# Substitutions in a minibinder against a Treponema DUF6848 domain-containing protein

Target sequence: MTLEKAKIEELKTKYPQGIFEGAIDFTTTENTTEQVEFIYRKPVIADMESYSKAAQKNPITANLNLIQSLIVHPEPAPIITQLRDYPAAYSRFVDDVISPFFGANVAVRSRKL

Starting binder: SEEEEEELSEEELMERELAQTFGRLMYTAQRIEAAIDAGDEEQEERLQKLFRRFFALFERQLAELQQ

Co-folded model of the target and the binder:
């Protein structure tokens, strides 16, 4: 992702717990691969508390609200649209972006032992 | 002090369990959306029940971690 250093330093100041670069590959209906790049912040326990409240009302909205709050650059809305259009990418986002920060590493847990 | 000698503390184990449940919740919510989009009412009902069971576990685990 090509982002100016000044912007990266701004985001680091705003999110002292850390920011990370992510990328999601999509296979289009034309069988081509497209990539979306983004910067996200580290999820914290407060995010789980917010998720809990939202999920009581609507689990789907709870997922999307969390993902939207984690993406700090670029604007989240287009990325959310792509995730909803490509369920495999959506699943990868949950597995690769969200799960690791809560110590889950559901697929990797046994490899660390 | 003995906690520093353990491979994983009790809190770290609780966090891992919470994160596993969290991932299952998010995945299940995604599947609910797919079932709705497909018009599969039976699958949606099954997934909603599954979500509620994981959600109850998630809330208990979250509360335990915050004690």
């Amino acid at each position: 992702m090509t982002l100016e250093k000044a912007k990266i330093e701004e985001l680091k100041t705003k999110y002292p717990q850390g920011i990370f670069e992510g990328a999601i590959d999509f296979t289009t209906t034309e069988n081509t691969t497209e990539q979306v790049e983004f910067i996200y912040r580290k999820p914290v326990i407060a995010d789980m508390e917010s998720y809990s409240k939202a999920a009581q009302k609507n689990p789907i909205t709870a997922n999307l609200n969390l993902i939207q709050s984690l993406i700090v650059h670029p604007e989240p809305a287009p990325i959310i649209t792509q995730l909803r259009d490509y369920p495999a990418a959506y699943s990868r986002f949950v597995d690769d972006v969200i799960s690791p920060f809560f110590g889950a590493n559901v697929a990797v847990r046994s490899r660390k032992l | 002090s003995e906690e520093e000698e353990e491979e994983l503390s009790e809190e770290e184990l609780m966090e891992r369990e919470l994160a596993q449940t969290f991932g299952r919740l998010m995945y299940t919510a995604q599947r609910i959306e797919a079932a709705i989009d497909a018009g599969d009412e039976e699958q949606e009902e099954r997934l909603q029940k599954l979500f509620r069971r994981f959600f109850a576990l998630f809330e208990r685990q979250l509360a335990e971690l915050q004690q």

All structures and outcomes here are computed predictions, not laboratory measurements.

## Glycine in place of Gln30

Glycine at binder position 30, in helix 2, ranks far worse than the start. Glutamine packs against target Tyr90 and Ser91 and hydrogen-bonds to Ser91 and the Pro87 backbone. The variant cannot be placed reliably, perhaps because glycine removes these contacts and loosens the helix.

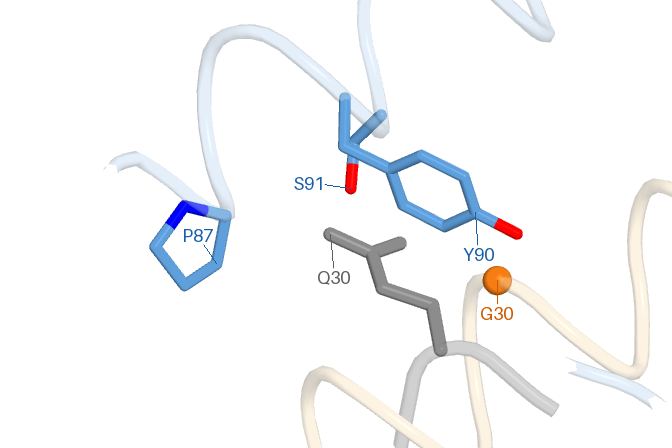
Glycine (orange) in place of Gln30 (gray), with target Pro87, Tyr90 and Ser91 in blue. Dashes in these pictures mark polar contacts in a single prediction; some don't hold up in repeat predictions, and the text doesn't count them.

## Leucine in place of Glu59

This helix 3 substitution is computed to be highly unfavorable. Glutamate hydrogen-bonds to target Ser52 and Gln56, which leucine's side chain cannot do. That may explain why no dependable binding arrangement emerges.

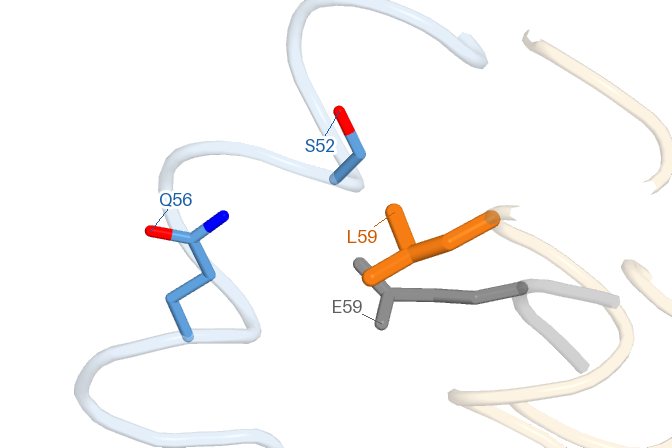
Leucine in place of Glu59, with target Ser52 and Gln56.

## Lysine in place of Gln30

The predicted effect of lysine here is strongly negative. Glutamine's hydrogen bonds to target Pro87 and Ser91 may matter in the starting design, but the new complex is too uncertain to show what lysine does.

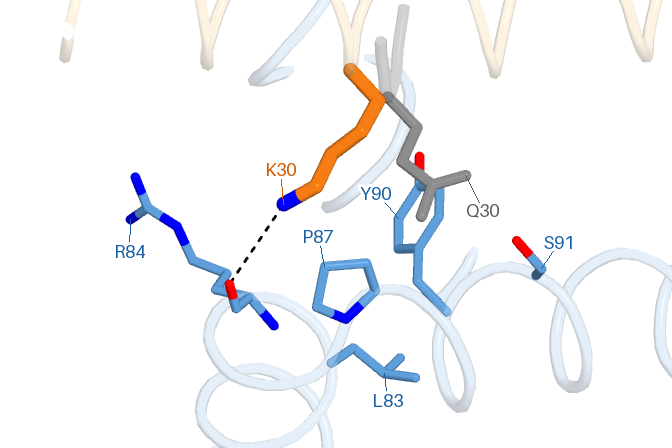
Lysine in place of Gln30, with target Arg84, Pro87, Tyr90 and Ser91.

## Leucine in place of Gln30

Leucine at this position underperforms badly in silico. It still rests against target Tyr90 and Ser91 but loses glutamine's hydrogen bonds, suggesting that polar contacts matter here.

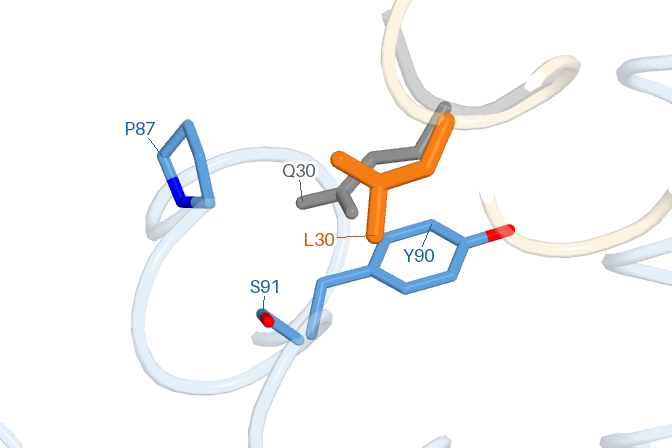
Leucine in place of Gln30, with target Pro87, Tyr90 and Ser91.

## Isoleucine in place of Met26

Isoleucine at this helix 2 position ranks better and is carried forward. Like methionine, it packs against target Tyr51, Leu66, Val94 and Ile98, with a backbone hydrogen bond to Asn63. It trades packing against target Asn63 for Phe102, so its branched shape may suit this hydrophobic patch better. Nearby, binder Ala29 gains contact with target Asn63, while binder Gln30 loses its bond to target Pro87.

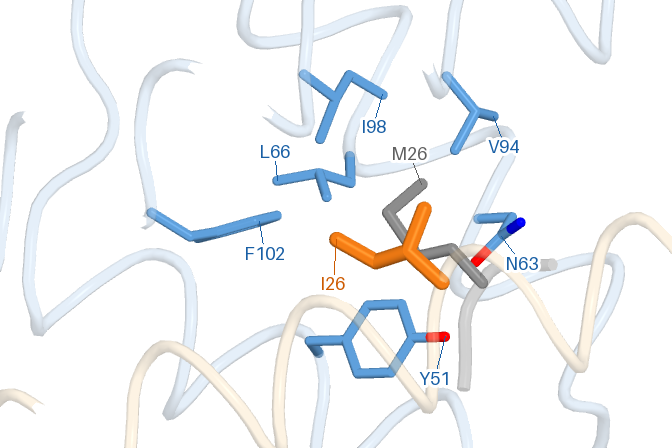
Isoleucine in place of Met26, with target Tyr51, Asn63, Leu66, Val94, Ile98 and Phe102.

## Leucine in place of Glu7, isoleucine in place of Ala19, proline in place of Gln30

Together these rank far worse than the best design so far. Position 7, in helix 1, has no lasting target contact, and Ile19 in helix 2 meets target Phe102 as alanine does. Pro30 keeps target Tyr90 and adds Val94, but proline may distort helix 2. Binder Arg31 gains a salt bridge to target Asp95, while binder Ile32 and Glu33 lose target Ile60 and Arg84, respectively. No substitution can be blamed alone.

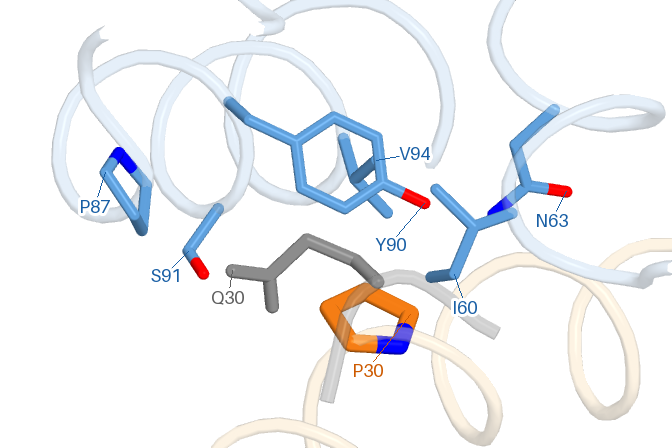
Proline in place of Gln30, with target Ile60, Tyr90 and Val94.

## Valine in place of Glu7, tyrosine in place of Leu8, lysine in place of Glu15

The predicted effect of this round is about neutral. None of the old residues steadily contacts the target, nor does Val7. Tyr8, in a loop, only grazes target Val106, and Lys15, in helix 2, brushes target Phe102, probably too lightly to matter.

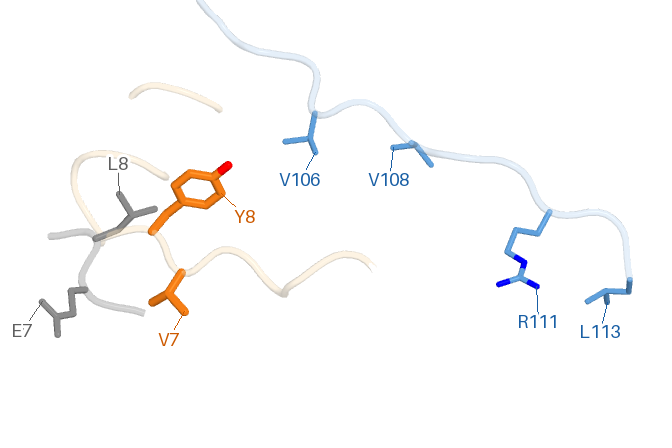
Tyrosine in place of Leu8 and valine in place of Glu7, with target Val106, Val108, Arg111 and Leu113.

## Phenylalanine in place of Ile26

Phenylalanine ranks about the same, so isoleucine stays. The ring keeps target Leu66, Val94 and Ile98, and exchanges packing against Tyr51 and Phe102 for Asn63 and Ile67. Binder Tyr27 gains a hydrogen bond to target Asp95, while binder Ala29 and Gln30 lose some packing. Gains and losses appear to cancel.

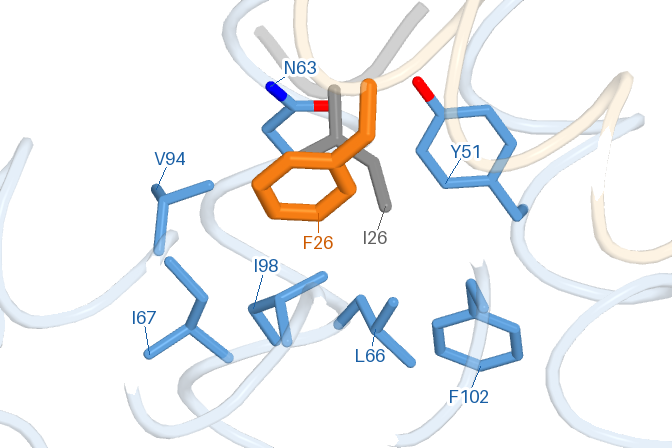
Phenylalanine in place of Ile26, with target Tyr51, Asn63, Leu66, Ile67 and Phe102.

## Lysine in place of Gln30, alongside Ile26

In this background, lysine is predicted to boost binding and is kept. Glutamine here only packs against target Tyr90. Lysine lies along target Tyr90, Ser91 and Val94, hydrogen-bonds to Ser91 and forms a salt bridge with Asp95. These gains seem to outweigh losses elsewhere, including the salt bridge from binder Glu33 to target Arg84. The same substitution ranks far worse alongside Met26, so its effect depends on a neighbor one helical turn away.

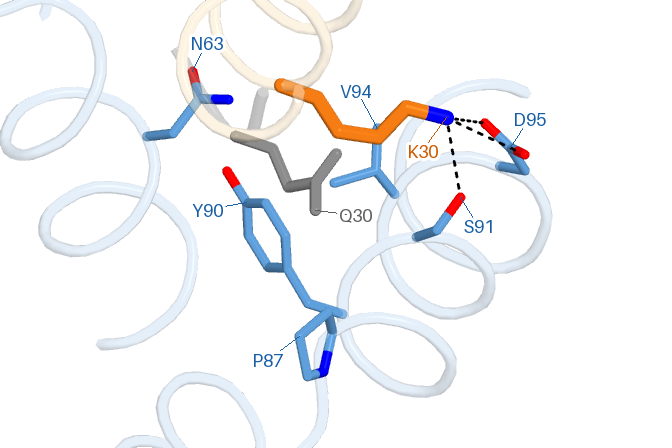
Lysine in place of Gln30, with target Tyr90, Ser91, Val94 and Asp95.

## Tryptophan in place of Ala19, asparagine in place of Asp37, leucine in place of Phe55

This combination leaves the ranking essentially unchanged and is not kept. Where alanine skims target Met48 and Phe102, tryptophan packs against both, plus Pro43, Val44 and Ile45. Asn37, in helix 2, gains a glancing contact with target Pro87. Leu55, in helix 3, retains target Ala55 and Gln56 but loses Ser52. A gain may be masking a loss, though this round cannot separate them.

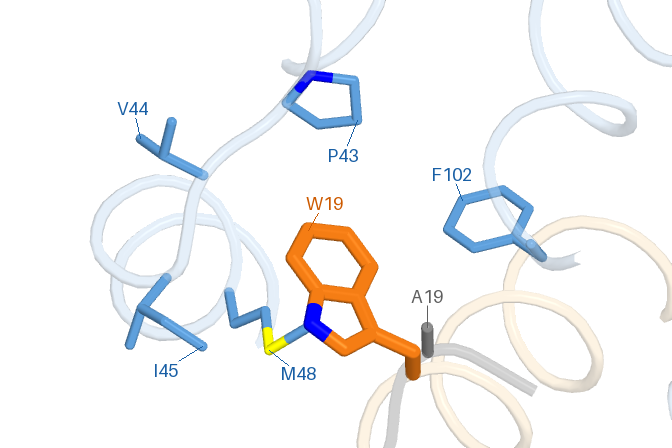
Tryptophan in place of Ala19, with target Pro43, Val44, Ile45, Met48 and Phe102.

## Glutamine in place of Phe58

Glutamine at this helix 3 position is predicted to diminish binding sharply. Phenylalanine sits against target Met48 and Ser52, whereas glutamine scarcely reaches them or Tyr51. A polar amide probably covers the methionine poorly.

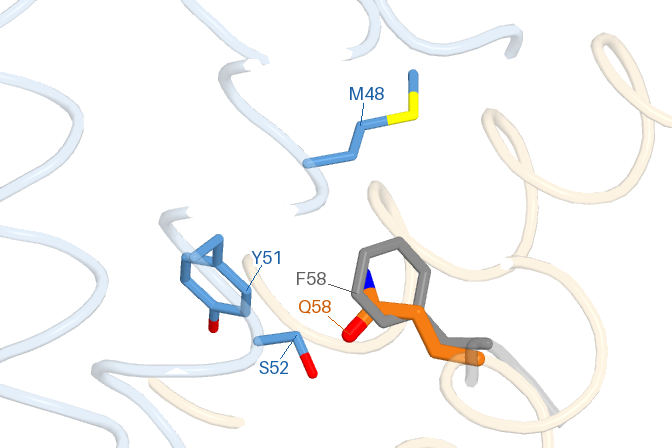
Glutamine in place of Phe58, with target Met48, Tyr51 and Ser52.

## Asparagine in place of Leu18 and Phe22, leucine in place of Phe55

The set is computed to be very unfavorable. In helix 2, Asn18 keeps little of leucine's contact with target Met48, and Asn22 holds target Met48 and Phe102 but loses Tyr51 and Leu66. Leu55 again gives up target Ser52. Reduced hydrophobic packing is a likely cause, though each substitution's share is unknown.

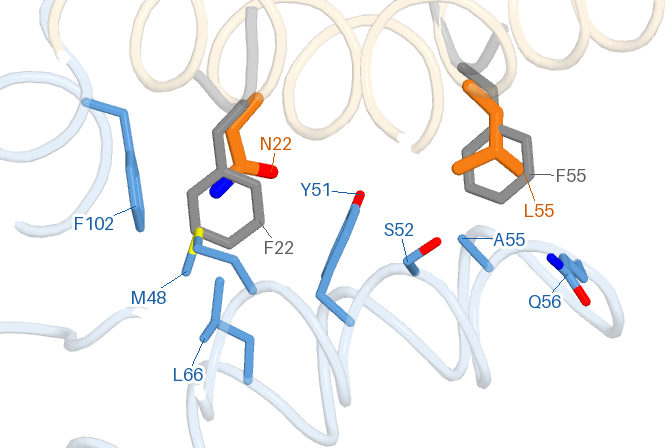
Asparagine in place of Phe22 and leucine in place of Phe55, with target Met48, Tyr51, Ser52 and Leu66.

## Arginine in place of Gln48

Arginine at this helix 3 position performs about equally in silico and is not adopted. Either side chain only brushes target Pro59, so the added charge has no evident partner.

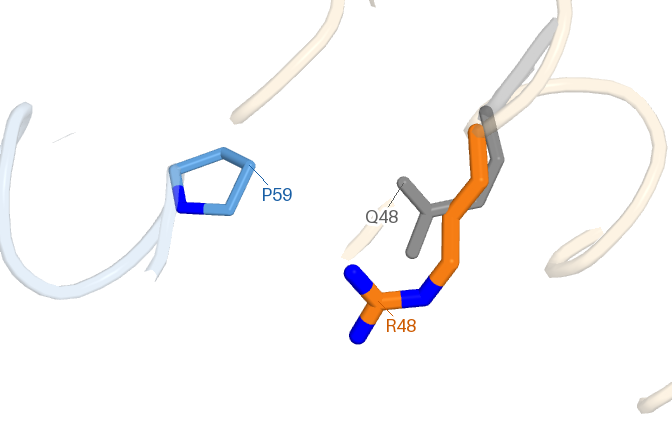
Arginine in place of Gln48, with target Pro59.

## Valine in place of Phe22

With valine here, the design ranks far worse. It retains target Met48, Tyr51 and Phe102 but falls short of Leu66, probably leaving the ring's space underfilled. Despite some new packing elsewhere, binder Glu59 loses its hydrogen bond to target Gln56, and binder Leu62 loses target Met48.

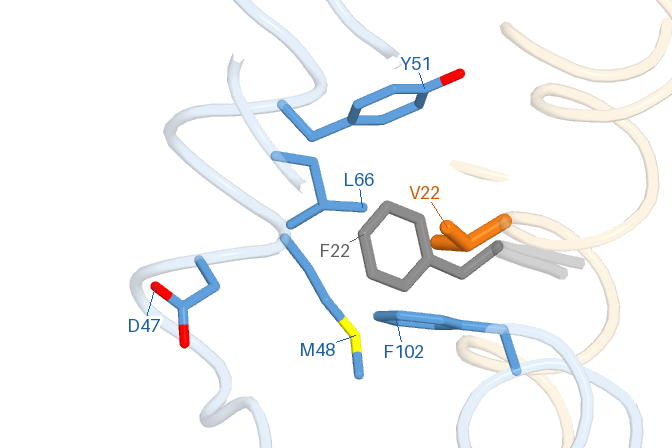
Valine in place of Phe22, with target Met48, Tyr51, Leu66 and Phe102.

## Methionine in place of Phe51

This helix 3 substitution has a large negative predicted effect. Phenylalanine presses against target Ala55 and Pro59, while methionine only grazes them and Tyr51. Binder Leu62 also loses target Met48. The surface seems to need a rigid ring more than hydrophobicity alone.

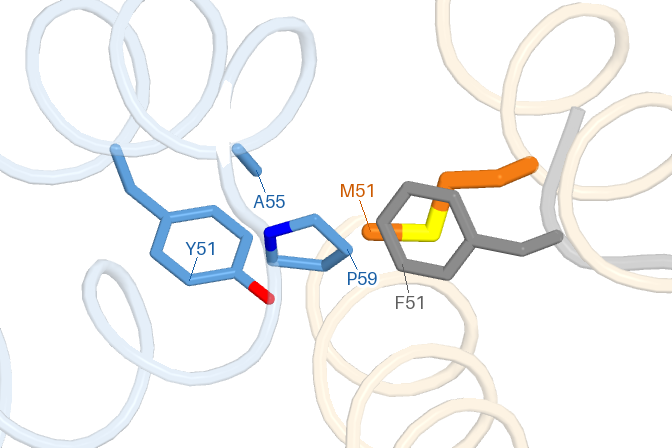
Methionine in place of Phe51, with target Tyr51, Ala55 and Pro59.

## Alanine in place of Leu18, tryptophan in place of Ala19, glutamine in place of Tyr27

These helix 2 substitutions together outperform the best design so far in silico and are kept. Ala18 preserves contact with target Met48, and Trp19 again replaces faint contacts with packing across target Pro43, Val44, Ile45, Met48 and Phe102. Where tyrosine hardly meets target Asp95, Gln27 hydrogen-bonds to it and to target Ser99. Binder Glu15 gains target Ile45, and binder Leu62 loses target Glu49. Both wider packing and new hydrogen bonds may contribute, but neither is tested alone.

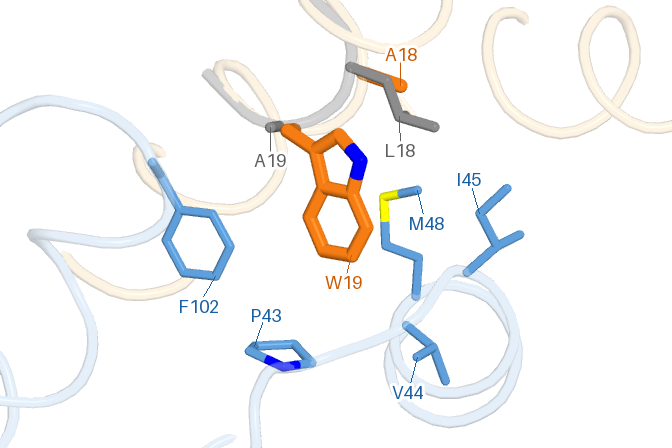
Tryptophan in place of Ala19 and alanine in place of Leu18, with target Pro43, Val44, Ile45, Met48 and Phe102.

## The resulting design

The overall best carries Ala18, Trp19, Ile26, Gln27 and Lys30. It ranks far better than the start, and its interface is predicted with confidence.

Final sequence: SEEEEEELSEEELMEREAWQTFGRLIQTAKRIEAAIDAGDEEQEERLQKLFRRFFALFERQLAELQQ

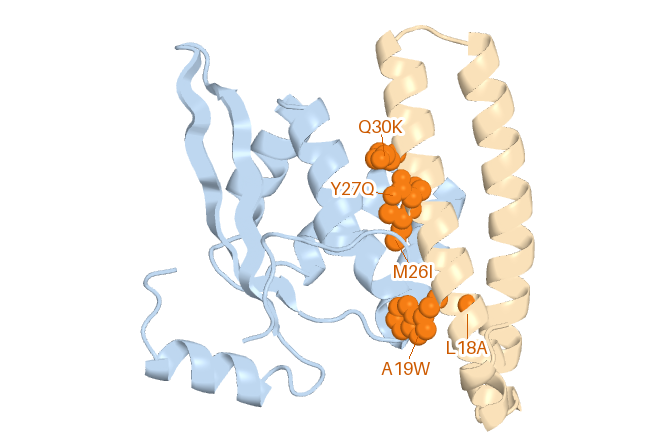
The final complex, with the target pale blue, the binder pale orange and changed side chains as orange spheres.

## What the predictions favor

The predictions favor bulky hydrophobic side chains on binder helix 2, facing target Met48, Tyr51, Leu66, Ile98 and Phe102: phenylalanine at 22 and isoleucine or phenylalanine at 26. Beside these, they favor polar partners for target Ser91, Asp95 and Ser99. Binder Lys30 helps once Ile26 is present, while Gln27 and the broadly packing Trp19 are supported only as a set with Ala18.

On helix 3, they favor keeping the rings of Phe51, against target Ala55 and Pro59, and Phe58, against target Met48 and Ser52. They disfavor smaller, more flexible or polar replacements for binder Phe22, Phe51 and Phe58, and glycine, leucine or probably proline at 30. Leucine at 59 is also best avoided, although Glu59 is not among the final design's main contacts.